The target is the 2'-5' RNA ligase from Salinimicrobium.

Target sequence: MAFSKALYFAALVPSQAVKEEVRNLKLEIRERVGAAHALKLPAHITLIPPVWIQNEKEPSLVDAIRGVTEKQLCFPVKLQGFGRFDQRVIFLNVVDPEPVKVLHHQIIEALKGILVLNEGKELHPHMTLATRDLPRERFMETWEIFKERKTHLSFEAKAITIFKHNGKTWDVLEELNFR

Starting minibinder sequence: MSEEELRRLVERLRRILDELEEAEAEYERRAGSGESADEALRRVKRIYRRMEELMSALMAASRAAEAEGFDDLAEQVDALIQRAIEATYLKYPM

Predicted complex (target, then binder):
Amino acid sequence: MAFSKALYFAALVPSQAVKEEVRNLKLEIRERVGAAHALKLPAHITLIPPVWIQNEKEPSLVDAIRGVTEKQLCFPVKLQGFGRFDQRVIFLNVVDPEPVKVLHHQIIEALKGILVLNEGKELHPHMTLATRDLPRERFMETWEIFKERKTHLSFEAKAITIFKHNGKTWDVLEELNFR
Amino acid sequence: MSEEELRRLVERLRRILDELEEAEAEYERRAGSGESADEALRRVKRIYRRMEELMSALMAASRAAEAEGFDDLAEQVDALIQRAIEATYLKYPM
């Protein structure tokens, strides 16, 4: 029997070329300071953070997001330079993030009748390189390596990927193409 | 898994989350007052390194409680999962 609840999140997943470059950056951080947690997921830009909901709502979740993707045109995403959240996270900046923010808001609106979501926080689109296990005492040392580094990556956003946790890792549940 | 075994597991998992919240509060208090925060931070990091294991254990406990019909335990585990989501994915944006 299927479990009554499961854990889901939704994201933009970049091209294979960008995935490989981002993995190289994550590997560099692991080599320098031991932070490896970000390697557990491929490169992505989170649109909806993990939600714990009944399995019976899975078709509605997918259908709601499909309703958004059916009306969405593909658009370029540019990653330029590095950013940080406090002394906790290092990431690649999404420049010109408005299309991603608009897409996020459309998904939130489509999900209001299905999930209770925290609407009070504005999305800050980003592509995580180091998180949770980044040593705080070595954060500024790590940041100094990246803060002025010139990195320019781009990809075409073509789909929203929905992930479902299988108990150990995240599986792709659906890849919902844009127009 | 018996109800007693599952209840003990759930209490252990609850304790781990409580310890994380306590460690984070202690870290923030020391950092904000200018006291040394190094040990408090190391404690927080040890718990975070194990959060994937904690999430997996919580999800397994939820499945066991539901499979056995232990409704009160299932509700308790769901609340712990929600706390863990906030402590991991929302505090450290993915």

All structures and binding outcomes described here are computed, not measured.

Variant Y48S is predicted to behave as a greatly improved binder relative to the starting design. Binder position 48, in helix 2, lies against the target's loop residue Arg132 as either tyrosine or serine. That shared contact does not explain the gain, though the bulky ring may crowd a loop that serine can approach more easily. Y48S is carried forward as the baseline.

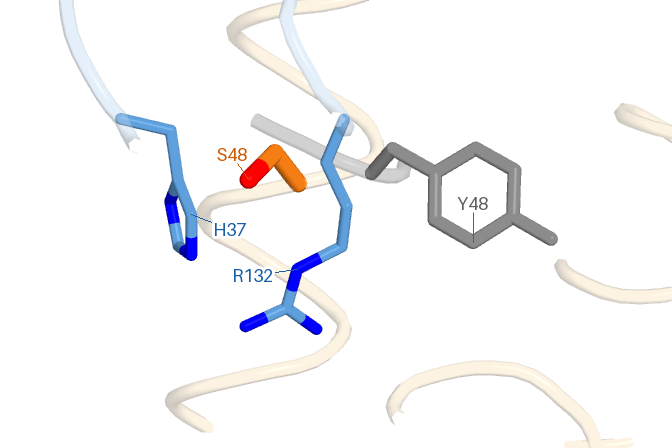
Y48S is shown with the old side chain in gray, the new one in orange, and target His37 and Arg132 in blue. Each close-up shows one of several predicted models, with close polar atoms joined by dashes; the discussion ignores those that don't recur across predictions.

For binding to the target, K45H is predicted to be neutral. Lys45, in the binder's helix 2, has no consistent partner in this baseline, and histidine only grazes target Arg132, Leu134 and Pro135. Little appears to be lost or gained, and the baseline keeps lysine.

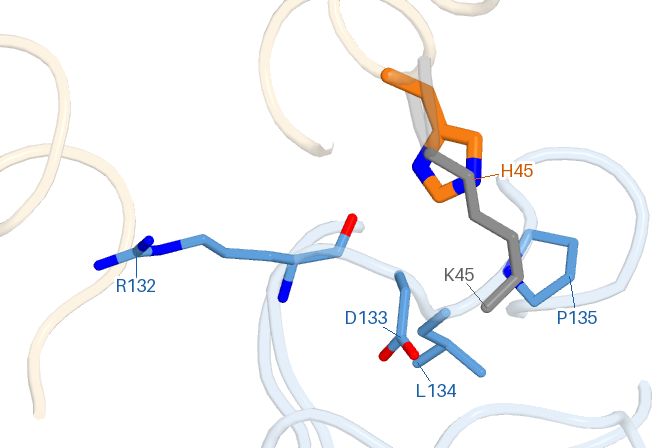
K45H is shown with target Arg132, Asp133, Leu134 and Pro135, the old binder overlaid on the new pose.

With K91E in place, the target is expected to be engaged less well than by the baseline. Lys91, in the binder's helix 3, brushes target Arg88, whereas glutamate makes no lasting contact despite its complementary charge. Binder Tyr89 also loses its packing against target Leu7, so part of the cost may be indirect. The edit is dropped.

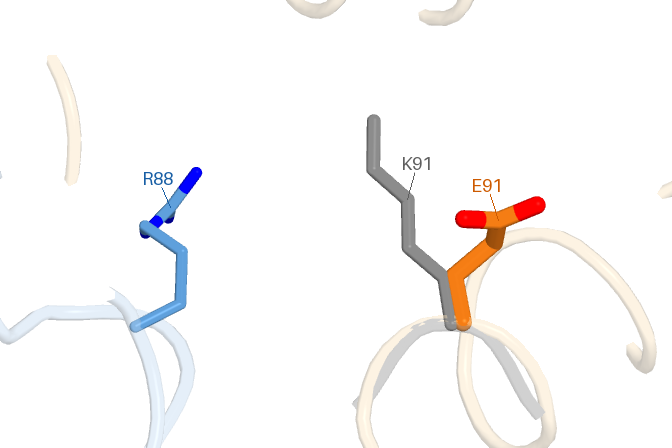
K91E is shown beside target Arg88.

Variant L41R is modelled as a compromised binder. Leu41 of binder helix 2 has no regular target contact here. Arginine reaches target Glu137 and forms a salt bridge, and another appears between binder Glu28 and target Arg88. These additions do not explain the decline, although pairing charges on an exposed surface often fails to repay the cost of removing their water. Leucine stays.

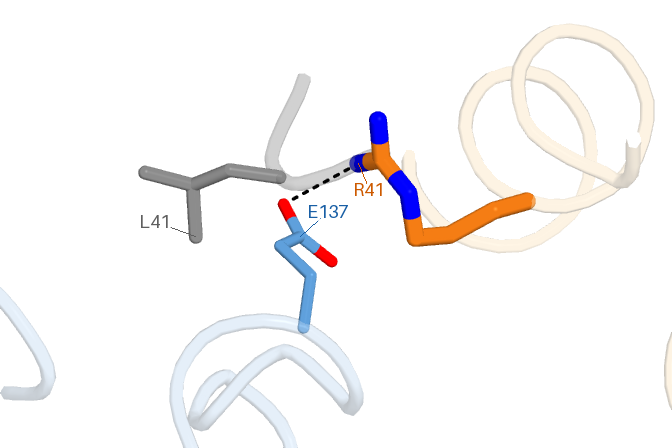
L41R is shown with target Glu137, the old binder overlaid on the new pose.

E66L is neutral for predicted binding. In helix 2, binder Glu66 hydrogen-bonds to the backbone of target Ser4, while leucine instead rests against target Ala2, Phe3 and Ser4. A polar contact and nonpolar packing seem to be an even trade at the target's N-terminus, and the baseline is unchanged.

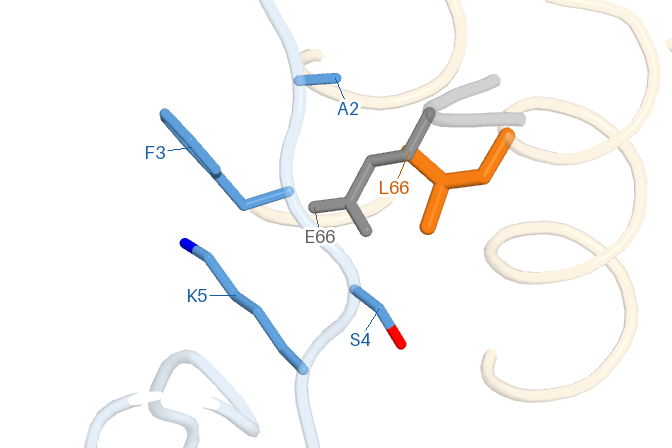
E66L is shown with target Ala2, Phe3, Ser4 and Lys5.

With Y89F in place, modelled engagement is far worse than the baseline's. Tyr89, in binder helix 3, sits against target Leu7 and Pro50. Phenylalanine, which lacks only the hydroxyl, keeps Pro50 but loses Leu7, and binder Tyr92 comes away from target Val89. The penalty plausibly reflects this loosened hydrophobic packing, and tyrosine is retained.

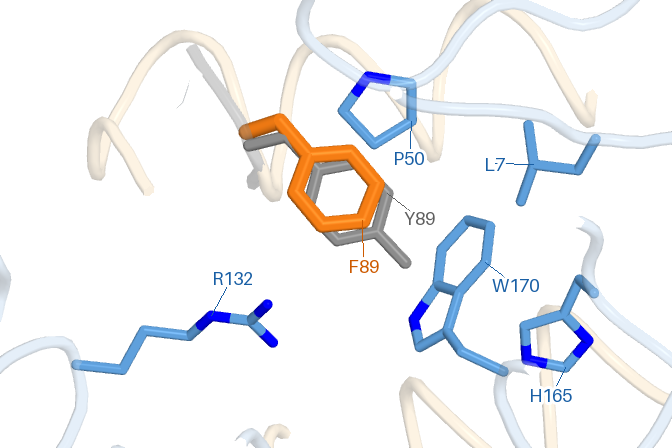
Y89F is shown with target Leu7, Pro50, Arg132, His165 and Trp170.

Variant A40Y is predicted to be a weaker binder than the baseline. Ala40, in binder helix 2, has no stable partner, while tyrosine leans on target Glu137. Binder Ala31, Glu66 and Asp78 also gain packing against target Arg136, Ser4 and Trp52, respectively. The added contacts leave the loss unexplained, and the edit is set aside.

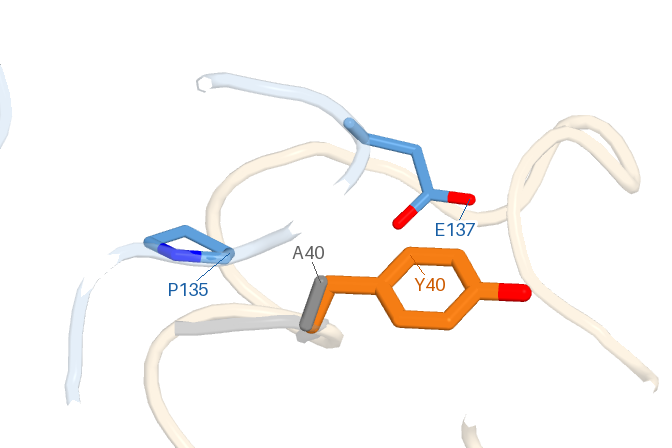
A40Y is shown with target Pro135 and Glu137.

For computed binding, D78I is strongly detrimental. Asp78, in binder helix 3, lies against target Lys5, forms a salt bridge with it and hydrogen-bonds to target Trp52. Isoleucine still touches the lysine but can make neither polar interaction, and binder Leu90 loses contact with target Pro49. The carboxylate probably helps anchor this helix, and it stays in the baseline.

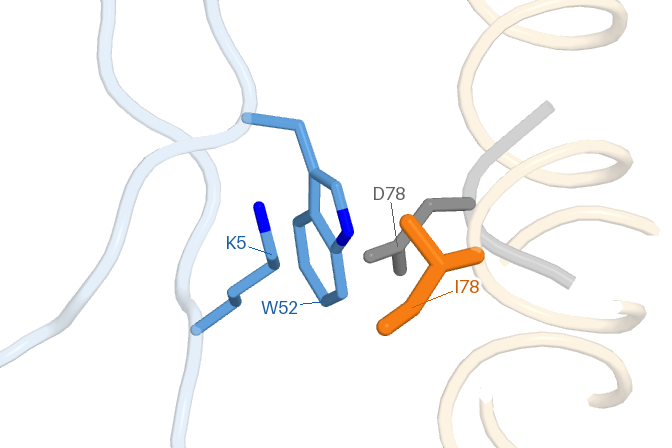
D78I is shown with target Lys5 and Trp52.

With Q82I in place, the target is predicted to be held less well than by the baseline. Both glutamine and isoleucine at this helix 3 position only skim target Trp52, and binder Glu66 gains packing against target Ser4. The contacts offer no clear cause for the decline. Glutamine is kept.

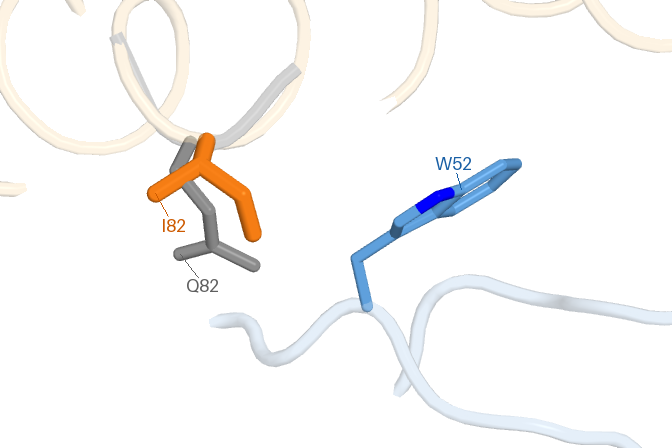
Q82I is shown beside target Trp52.

Variant E35M is computed to be an improved binder. Glu35, in the loop between binder helices 1 and 2, has no persistent target contact, and methionine makes only a glancing one with target Glu137. Removing a negative charge near that glutamate may ease repulsion. Elsewhere, target Arg88 gains a salt bridge with binder Glu28 and a hydrogen bond with binder Tyr92, and binder Glu66 settles against target Ser4, while binder Pro93 loses its backbone hydrogen bond to target Thr128. The Glu28 and Glu66 contacts also appear in poorer variants, so neither is likely to suffice alone. E35M joins Y48S in the baseline.

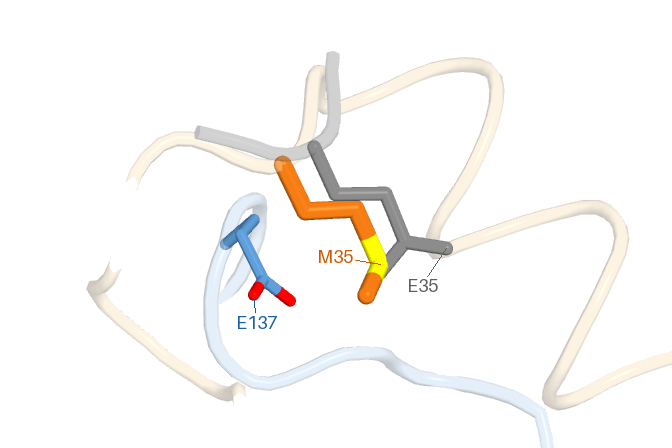
E35M is shown beside target Glu137.

For binding to the target, M94Q is expected to be neutral. Met94, the binder's last residue, nestles against target Phe9 and Pro50 and makes backbone hydrogen bonds to target His44 and Thr128. Glutamine keeps only the His44 bond and meets target Leu41 instead. New backbone hydrogen bonds from binder Tyr92 and Pro93 to target Thr131 may compensate. The baseline keeps methionine.

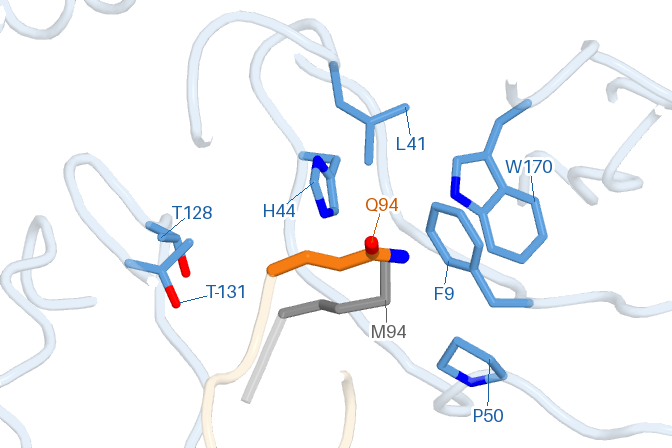
M94Q is shown with target Phe9, Leu41, His44, Pro50, Thr128, Thr131 and Trp170.

With A67I in place, predicted engagement matches the baseline's. Neither alanine nor isoleucine at this helix 2 position makes sustained contact with the target, so the extra hydrophobic bulk presumably has nothing to grip. The edit is not carried forward.

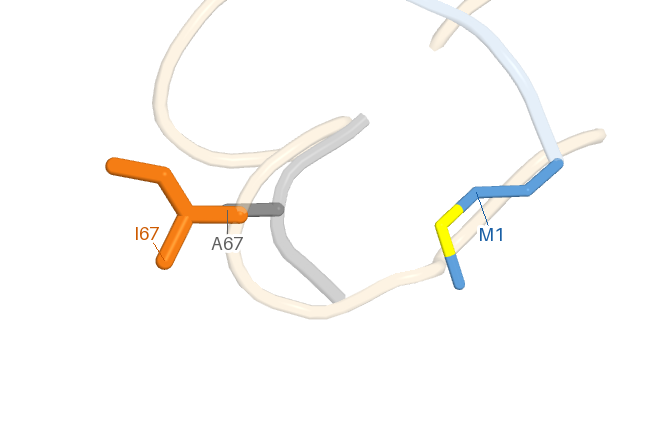
A67I is shown with target Met1.

Variant A67S is modelled as a binder equivalent to the baseline. Serine also finds no lasting partner on the target. Tolerance of both a small polar side chain and a larger nonpolar one suggests that binder position 67 lies outside the working interface. Alanine remains.

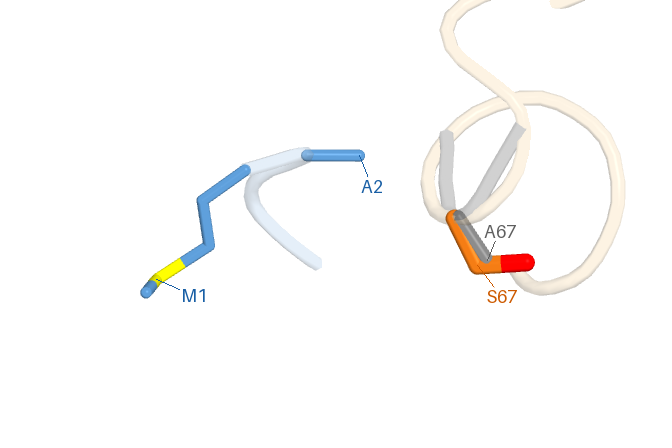
A67S is shown with target Met1 and Ala2.

Y89F, now made on the baseline containing E35M, is neutral for predicted binding. Here both tyrosine and phenylalanine contact target Leu7, Pro50 and Trp170. Binder Pro93 regains its backbone hydrogen bond to target Thr128, and binder Met94 reaches target Trp170. Together, the two Y89F variants suggest that the seating of the ring matters more than the hydroxyl itself, and that this seating depends on the rest of the binder. Tyrosine stays.

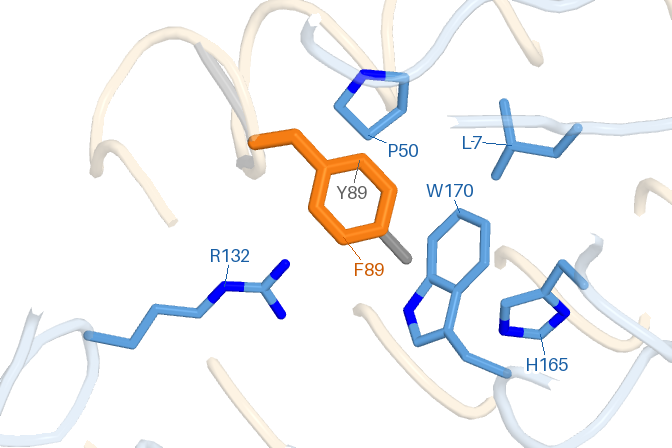
Y89F is shown among target Leu7, Pro50, Arg132, His165 and Trp170.

With L41F in place, the target is expected to be engaged about as well as by the baseline. Binder Leu41 now rests against target Gly34 and Pro135, and phenylalanine keeps both while adding target Arg138. However, binder Ala37 loses its own contact with that arginine, and binder Lys45 loses a hydrogen bond to the backbone of target Gly34. The changes may cancel, and leucine is kept.

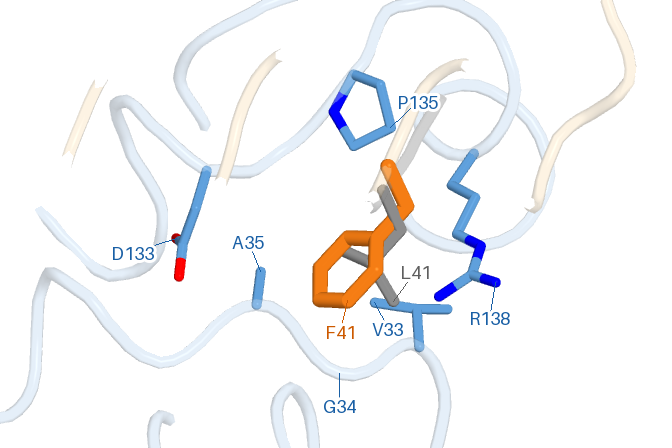
L41F is shown with target Val33, Gly34, Ala35, Asp133, Pro135 and Arg138.

Variant V44A is predicted to bind on a par with the baseline. Valine and alanine at this helix 2 position both touch target Asp133 and Pro135, but the surrounding contacts rearrange. Binder Tyr27 and Arg30 gain backbone hydrogen bonds with target Arg136, which Tyr27 also lies against. Salt bridges from binder Glu24 to target Arg88 and from binder Glu28 to target Arg136 disappear, as does the hydrogen bond from binder Tyr92 to target Arg88. The exchange appears balanced, and valine remains.

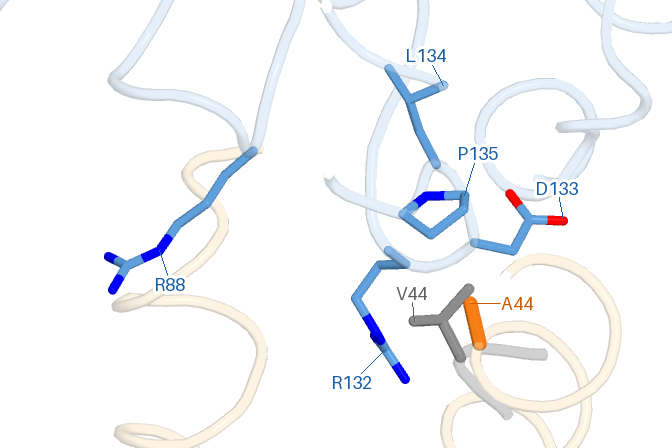
V44A is shown with target Arg88, Arg132, Asp133, Leu134 and Pro135.

The best design overall carries Y48S and E35M. It is predicted to bind far better than the starting design, and its interface is modelled with confidence.

Final sequence: MSEEELRRLVERLRRILDELEEAEAEYERRAGSGMSADEALRRVKRISRRMEELMSALMAASRAAEAEGFDDLAEQVDALIQRAIEATYLKYPM

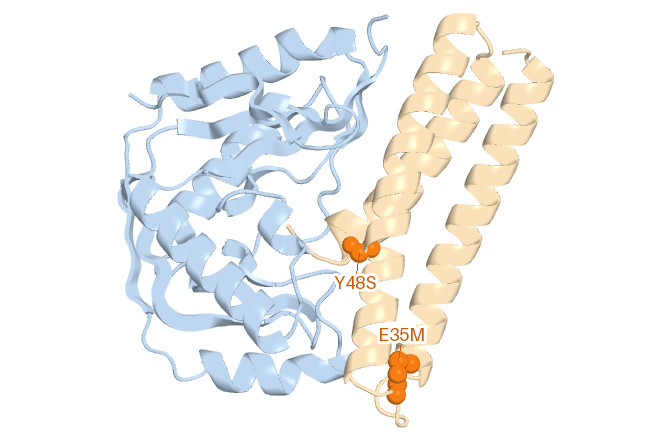
The whole final complex is shown with the target in pale blue, the binder in pale orange, and the Y48S and E35M side chains as orange spheres.

The predictions favor a small polar side chain over a bulky ring at binder position 48, where the final serine hydrogen-bonds to target His37 and makes a backbone hydrogen bond with target Arg132. They favor methionine over glutamate at binder position 35, near target Glu137, and a carboxylate at binder position 78 to pair with target Lys5 and Trp52. Binder position 89 is best served by an aromatic ring seated against target Leu7 and Pro50, with tyrosine the safer choice.

Around these positions, the final model places hydrophobic binder residues Met59, Ile81 and Ile85 on the target's Leu7 and Trp52 patch. Acidic binder residues Glu24, Glu28, Asp38 and Glu52 meet a basic set of target residues, Arg88, Arg136, Arg138 and Lys40, although no edit tests either group directly. Binder positions 44, 45, 66, 67 and 94 tolerate the substitutions tried, and position 41 accepts either leucine or phenylalanine.

Above all, the predictions argue against restoring the ring at binder position 48 or trading the carboxylate at 78 for a hydrophobic side chain. They also disfavor tyrosine at 40, arginine at 41, isoleucine at 82 and glutamate at 91, even where the edit adds contacts or offers a complementary charge.